# Nanobody replacements against a Moraxella lincolnii lysozyme inhibitor domain

The target was the C-type lysozyme inhibitor domain-containing protein from Moraxella lincolnii.

Target sequence: MKNLTKLIIATPAVALLAACATTPPVATTVGQIESFTCENDANVNAQYATNGDWANLTITMPELGLDNQAVTLKNAVTASGMRFVNDTNPNSTYEWHTKGDIGILSIVATDGNEYSVSCQK

Starting nanobody, numbered sequentially like the target: EVQLVESGGGLVQPGGSLRLSCAASGVTSSDYLMGWFRQAPGKGREFVATHTTRYGSDRTNYADSVKGRFTISRDNAGNSVYLQMNSLRAEDTAVYYCLFLKFVSLPVPDLYIYWGQGTQVTVSS

The two are predicted to dock like this:
Amino acid sequence: MKNLTKLIIATPAVALLAACATTPPVATTVGQIESFTCENDANVNAQYATNGDWANLTITMPELGLDNQAVTLKNAVTASGMRFVNDTNPNSTYEWHTKGDIGILSIVATDGNEYSVSCQK
Amino acid sequence: EVQLVESGGGLVQPGGSLRLSCAASGVTSSDYLMGWFRQAPGKGREFVATHTTRYGSDRTNYADSVKGRFTISRDNAGNSVYLQMNSLRAEDTAVYYCLFLKFVSLPVPDLYIYWGQGTQVTVSS
């Protein structure tokens, strides 16, 4: 008779979530989170689909008032490196372009201005 | 093809000053970033300072550890960037690398990264 508020390492309780065992999606669908430190006190945590089709970003960017803002971006054409874009919001466009240890986050904000920061792993 | 030539490193006592220079040649775009990263022995490269002309404005950015002591500037005519380093400390000892990032939109978006050869800065008594 244990309280459900107990979230300890009774992560053997994770074994109790047989429904969570339906698939090991993290191991087969997404890569590890990659952390980038950026200009202007910004940072980006990026997690990529293993098939390369999309990226999930968690963005902190004080210049735009973003604090752990989650955004999903789709693969986009680039000549080298990896490039991802979210342009489904007509008032905002996100671009994440990486090559080696460098990433460039670019955002067209709701005011129509473009903001970008260079980032490094 | 962009080529970078770095200079200005050397040995200096704590509290001293150095000025690093990086000249870029072969630049064919007005949409680029230049700046400085550094690498101390046994560590990864870390951001120091950048200057960008992207999106129609000159912007400069500094790592917190160098704010108030280092100043980045640009030569309007020569595509050169300078790093004035004042009040140097032992922890500033590193190889300083010039970075040039070129942004390309056409025909296909791309990002070109160019690094200089590095210049050693040693702050020691």

All structures and binding effects described here were predicted by a model, and none was measured experimentally.

## 1. P109A

Pro109 in the binder's CDR3 rested against target Arg83, and its backbone formed hydrogen bonds with target Thr78 and Ala79. In silico, the P109A variant's affinity declined relative to the starting design, which remained the incumbent. The variant could not be placed reliably on the target. Alanine can offer the same backbone bonds, so the loss probably came from the missing ring, which both packs and stiffens the loop.

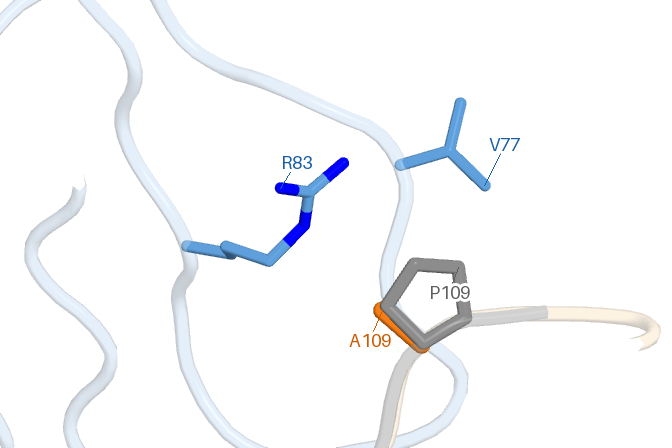
P109A beside target Val77 and Arg83, with the old side chain in gray, the new one in orange and target residues in blue. In every panel, a dashed line is a polar contact in that particular model; the text counts only contacts that most of the models share.

## 2. L111I

Leu111 in CDR3 lay against target His97 and Ile104, with a hydrogen bond from its backbone to target Lys99. Given L111I, the model expected essentially unaltered binding, and leucine stayed. Ile111 made the same contacts, suggesting that this patch accepted either branching pattern in an aliphatic side chain of this size.

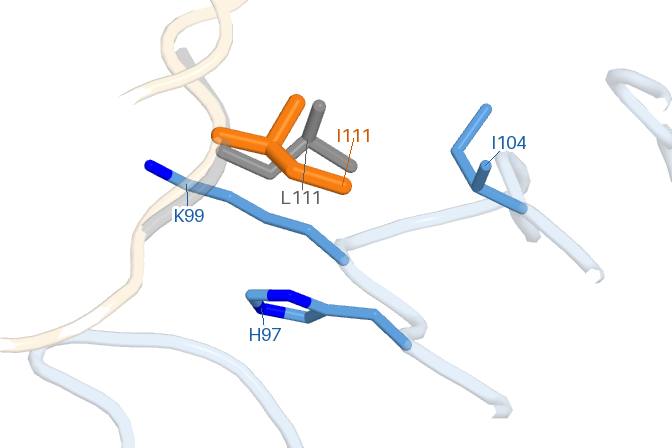
L111I with target His97, Lys99 and Ile104.

## 3. F103Y

The ring of Phe103 in CDR3 contacted target Ile104. The F103Y form was predicted to grip the target about as tightly as the incumbent and was not adopted. Tyr103 formed a hydrogen bond to target Glu95 in place of the Ile104 packing. The polar gain and the nonpolar loss may have roughly cancelled.

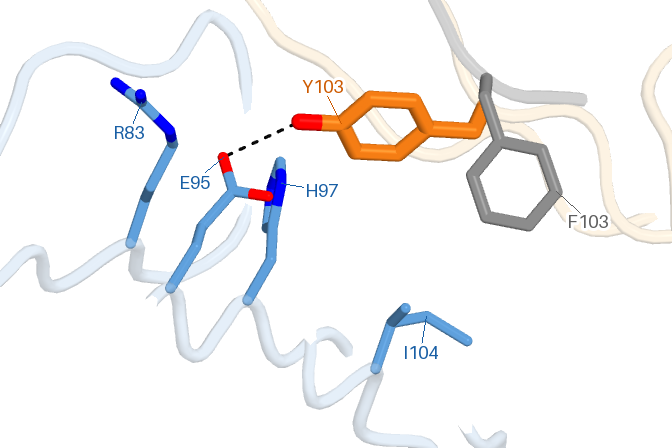
F103Y among target Arg83, Glu95, His97 and Ile104.

## 4. P109Y

This design put tyrosine in place of binder Pro109, the residue that met target Thr78, Ala79 and Arg83. The model indicated that P109Y weakened the interface, so proline was retained. No dependable bound arrangement emerged. With both a small and a large replacement falling behind, proline's restraint on the backbone seemed more important than side-chain size.

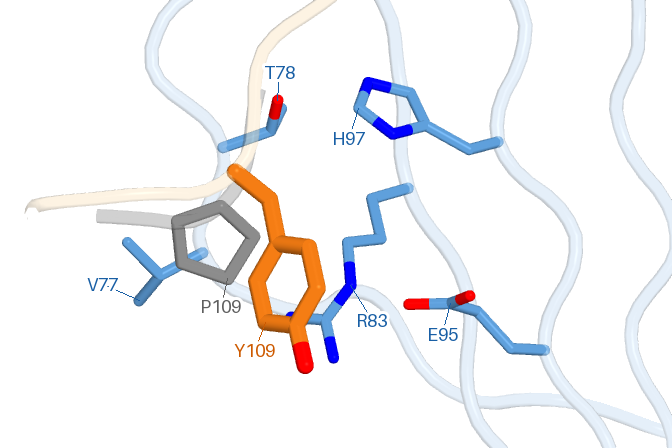
P109Y with target Val77, Thr78, Arg83, Glu95 and His97.

## 5. L33Q

Leu33 in CDR1 only grazed target Glu39 and Ser118. L33Q left the binder's predicted hold on the target tighter, and this design became the incumbent. Gln33 formed hydrogen bonds to both residues, and elsewhere binder Arg54 gained one to target Ser106. An amide probably suited these polar neighbors better than a hydrocarbon did, although the Arg54 bond may also have contributed.

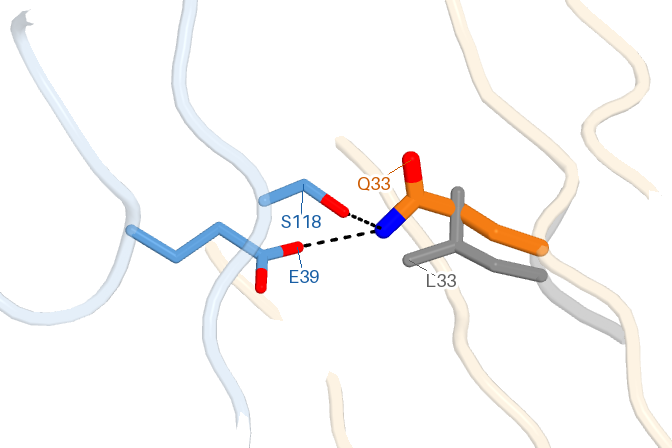
L33Q next to target Glu39 and Ser118.

## 6. S57T

Ser57 in CDR2 had no consistent contact with the target. The forecast was that S57T, if tested, should come out level with the incumbent, and serine was kept. Thr57 did not engage the target either, so the added methyl group presumably had nothing to pack against or obstruct.

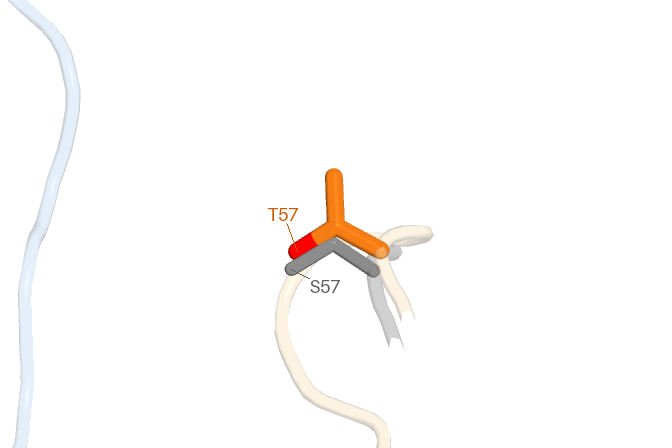
S57T, with no target residue near enough to be drawn.

## 7. R54D

Arg54 in CDR2 formed a hydrogen bond with target Ser106. In silico, the R54D variant's affinity declined steeply relative to the incumbent, and the replacement was dropped. The model found no trustworthy placement for it. Aspartate was probably too short to reach Ser106, and its negative charge may have been unwelcome on a target surface that also carried Glu95 and Glu114.

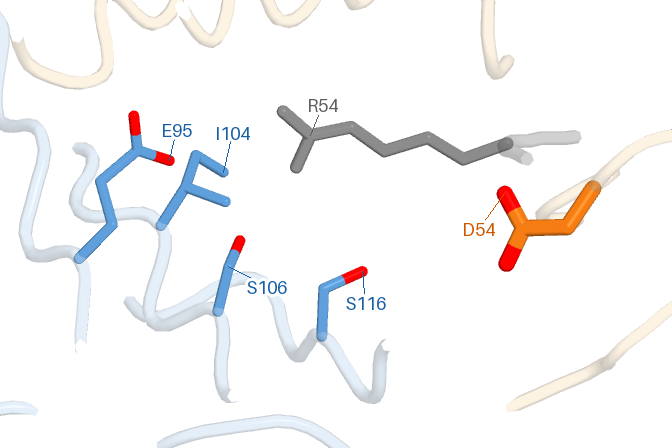
R54D laid onto the incumbent's pose, with target Glu95, Ile104, Ser106 and Ser116.

## 8. D110Y

Asp110 in CDR3 sat against target Ala79 and formed hydrogen bonds with both the backbone and the side chain of target Ser80. Given D110Y, the model expected greatly diminished binding, so aspartate stayed. The complex was too uncertain to assign new contacts. A compact carboxylate can accept bonds from a backbone amide and a neighboring hydroxyl together, an arrangement that the bulky tyrosine was unlikely to reproduce.

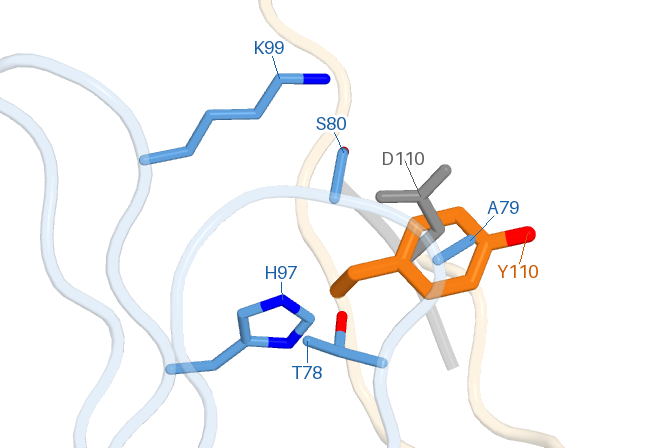
D110Y superimposed on the incumbent's pose, with target Thr78, Ala79, Ser80, His97 and Lys99.

## 9. T50E

Thr50 in CDR2 was hydrogen-bonded to target Glu39. The T50E form was predicted to grip the target far less tightly and was discarded. It had no well-defined bound position. The likely cause was the exchange of a small hydrogen-bond donor for a longer, negatively charged side chain directly opposite another carboxylate.

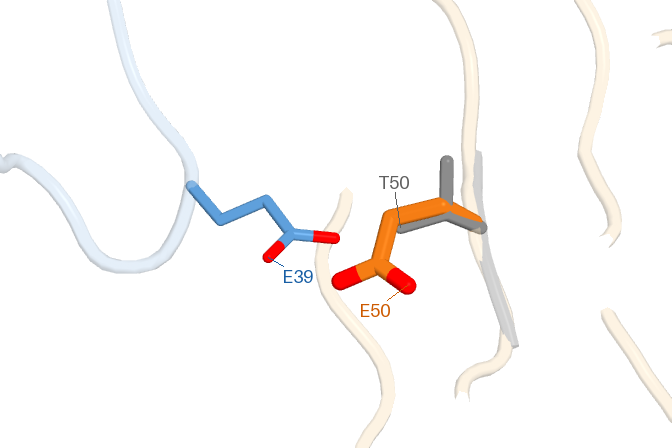
T50E laid onto the incumbent's pose beside target Glu39.

## 10. L101F

In the incumbent, Leu101 of CDR3 nestled against target Ile104. According to the model, L101F severely weakened the interface, and leucine was retained. The prediction did not settle on a reliable complex. Since phenylalanine is also hydrophobic, the trouble was probably shape, with too little room for a rigid ring near target Ile102 and Ile104.

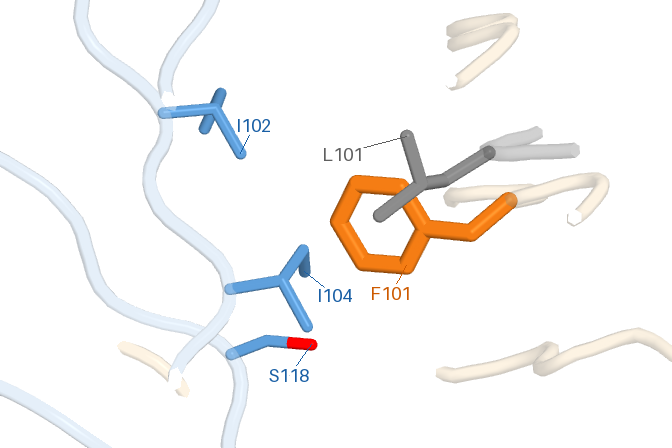
L101F with target Ile102, Ile104 and Ser118.

## 11. T53V

Thr53 in CDR2 made no lasting contact with the target. T53V left the computed hold on the target tighter, and it joined L33Q in the new incumbent. Val53 had no regular target partner either, so the contacts did not explain the gain. Exchanging a hydroxyl for a methyl group might have favored a useful CDR2 conformation.

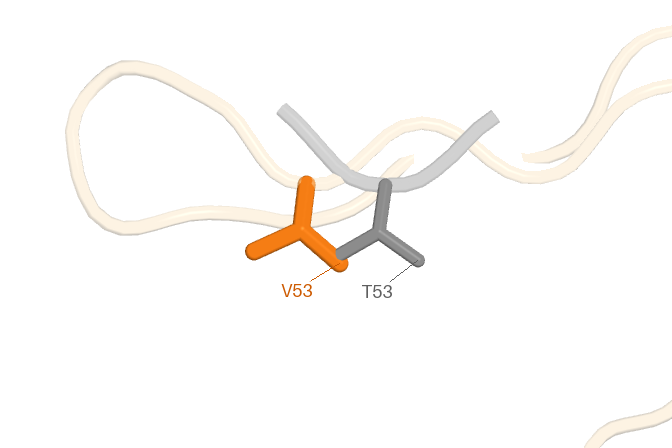
T53V, with no target residue within drawing distance.

## 12. Y112V

Tyr112 lay between two interface residues of CDR3 but did not itself touch the target consistently. The forecast was that Y112V, if tested, should come out far ahead of the incumbent. It was carried forward with L33Q and T53V.

Val112 only brushed target Lys99, but contacts shifted elsewhere. Binder Phe37 gained packing against target Ile102, and binder Phe47 moved from target Glu39 to Gln120. Glu39 also lost its hydrogen bonds with binder Gln33 and Thr50 and gained one with binder Thr52. Removing the large ring may have let the nanobody seat itself differently, which seemed a likelier explanation than valine's own faint contact.

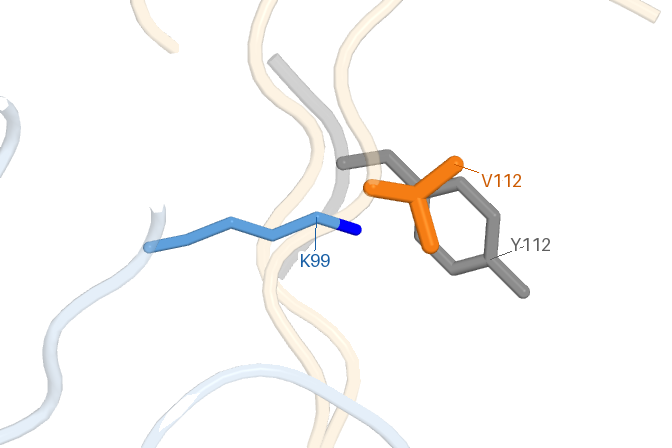
Y112V near target Lys99.

## 13. T52R

Thr52 in CDR2 now supplied a hydrogen bond to target Glu39. In silico, the T52R variant's affinity fell far below that of the incumbent, so threonine stayed. Arg52 bonded to target Ser116 and formed no salt bridge with Glu39. Binder Arg54 traded its hydrogen bonds with target Ser106 and Ser116 for a salt bridge to target Glu114, while binder Tyr55 lost its packing against Glu114. The long side chain apparently disrupted a fitted CDR2 network, and the new charge pair did not compensate.

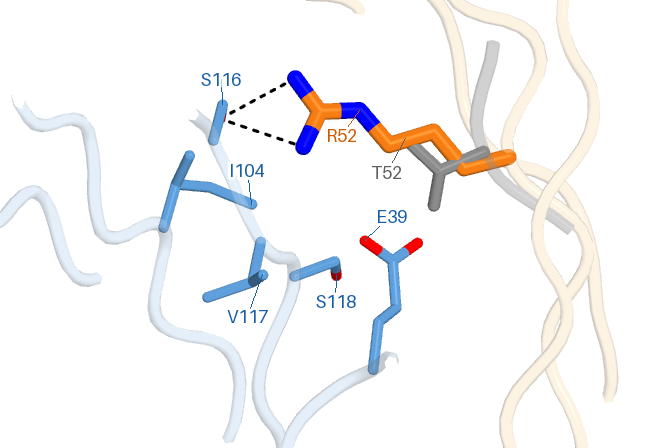
T52R among target Glu39, Ile104, Ser116, Val117 and Ser118.

## 14. I113V

Ile113 in CDR3 leaned on target Lys99. Given I113V, the model expected binding to be about unaltered, and the incumbent stood. Val113 touched Lys99 only lightly and binder Phe37 lost its contact with target Ile102, while binder Leu111 gained one with target Thr98. These small packing changes appeared to balance.

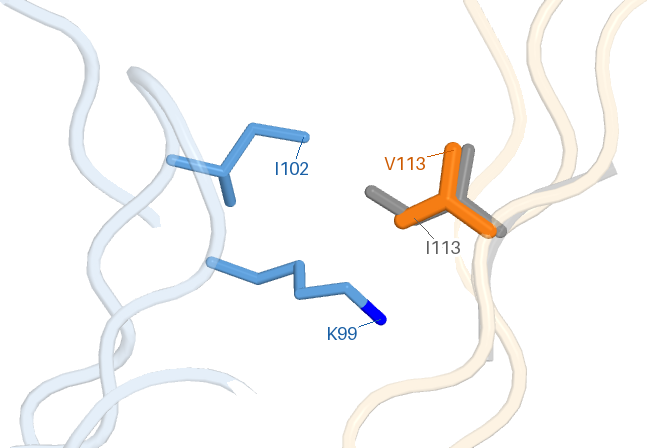
I113V with target Lys99 and Ile102.

## 15. L101I

By this stage, binder Leu101 was packed against target Ile102. The L101I form was predicted to grip the target less tightly and was set aside. Ile101 merely skimmed target Ile102 and Ile104. The contacts that binder Phe37, Phe47 and Thr52 had gained with Y112V disappeared. Binder Phe47 and Thr50 returned to target Glu39, and binder Asn61 bonded to target Asn40, as in the starting design. Branching closer to the backbone seemed to undo the newer seating. Together with L101F, this pointed to a preference for leucine's particular shape.

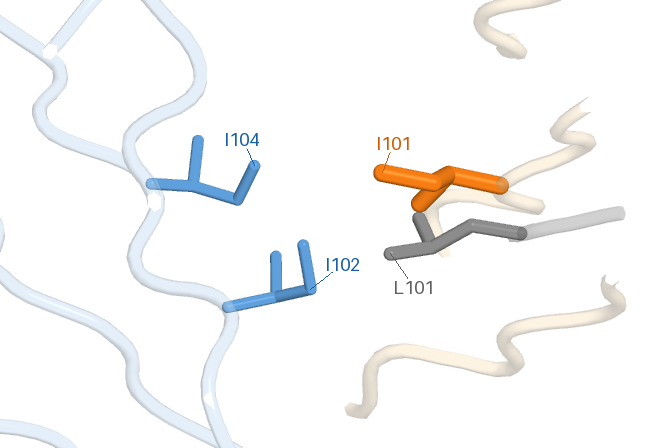
L101I beside target Ile102 and Ile104.

## 16. D110R

Binder Asp110 still contacted target Ala79 and held target Ser80 through hydrogen bonds. The model indicated that D110R greatly weakened the interface, and the incumbent was unchanged. No credible binding geometry was obtained. Arginine cannot accept hydrogen bonds as aspartate does, and target Lys99 may have repelled it. Because neutral tyrosine had also fared very poorly, loss of the small acceptor was the simpler shared explanation.

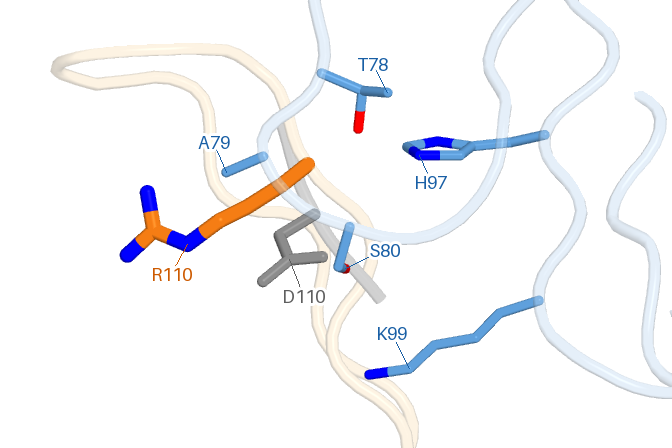
D110R with target Thr78, Ala79, Ser80, His97 and Lys99.

## 17. Q33L

This design restored the original leucine at binder position 33, where glutamine was now bonded only to target Ser118. Q33L left the predicted hold on the target much as it was, and glutamine was kept. Leu33 made glancing contact with target Ser118 and Gln120. Binder Thr52 picked up a hydrogen bond to Ser118, and binder Leu111 met target Thr98. Glutamine's earlier advantage probably depended on its surroundings, since its Glu39 bond had already gone and Thr52 could now cover Ser118.

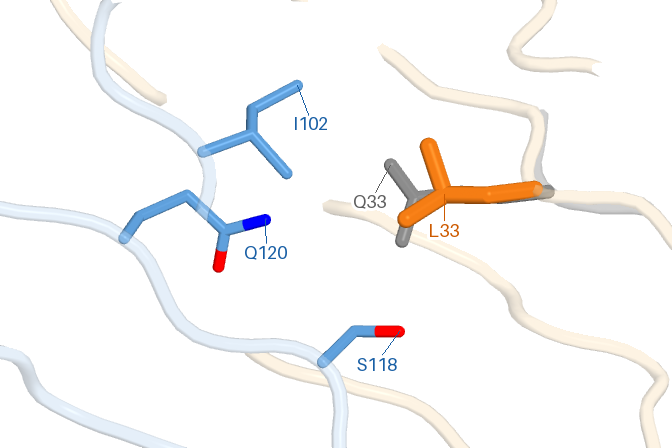
Q33L with target Ile102, Ser118 and Gln120.

## 18. R59Q

Arg59 in CDR2 lay along target Glu39 and Asn40, formed a salt bridge with target Glu63 and bonded to the backbone of target Ser116. The forecast was that R59Q, if tested, should come out level with the incumbent, so arginine remained. Gln59 preserved the packing and the Ser116 bond, and exchanged the salt bridge for a hydrogen bond to Asn40. Positive charge therefore seemed dispensable when a long polar side chain maintained the other contacts.

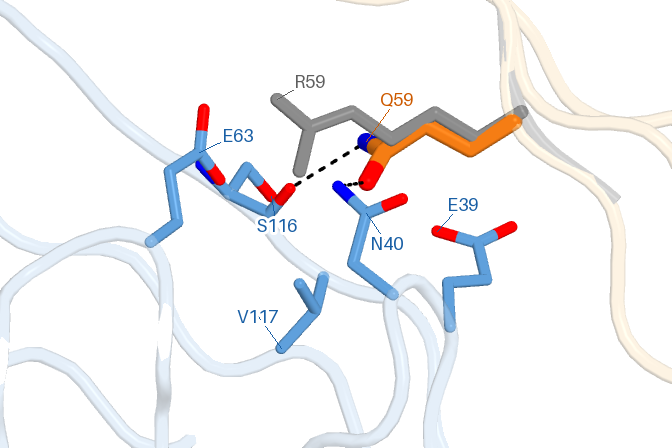
R59Q among target Glu39, Asn40, Glu63, Ser116 and Val117.

## The final design and what the predictions favored

The best design carried L33Q, T53V and Y112V. It was predicted to bind far better than the starting nanobody, and its interface was modelled with confidence.

Final sequence: EVQLVESGGGLVQPGGSLRLSCAASGVTSSDYQMGWFRQAPGKGREFVATHTVRYGSDRTNYADSVKGRFTISRDNAGNSVYLQMNSLRAEDTAVYYCLFLKFVSLPVPDLVIYWGQGTQVTVSS

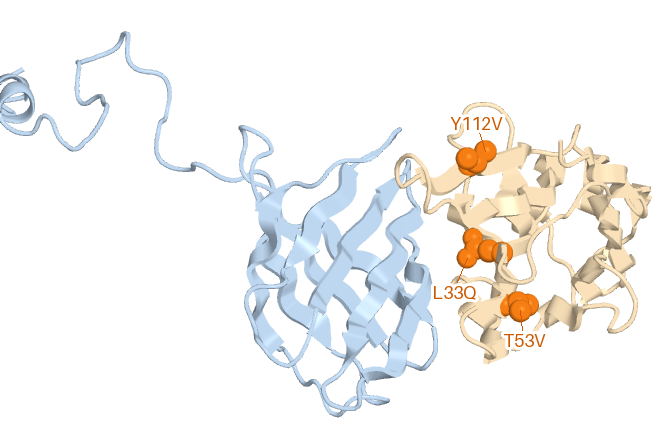
The whole final complex, with the target in pale blue, the binder in pale orange and side chains that differ from the start as orange spheres.

Against the target loop from Thr78 to Ser80, the predictions favored a rigid proline at binder position 109 and a compact hydrogen-bond acceptor, aspartate, at 110. The target strands bearing His97, Lys99, Ile102 and Ile104 called for mostly hydrophobic partners. Binder position 101 preferred leucine to both alternatives, whereas 103, 111 and 113 each tolerated a close relative.

On the polar face around target Glu39, Ser106, Ser116 and Ser118, the predictions favored small hydroxyl side chains at binder positions 50 and 52 and a long donor, arginine, at 54. Position 59 accepted arginine or glutamine, and in the final background position 33 accepted glutamine or leucine. Valine was favored at 53 and 112 despite little or no direct contact, so neighbors of the contact residues mattered too.

The replacements to avoid, according to the predictions, were acids at binder positions 50 and 54, arginine at 52, large side chains at 110, phenylalanine or isoleucine at 101, and loss of the proline at 109.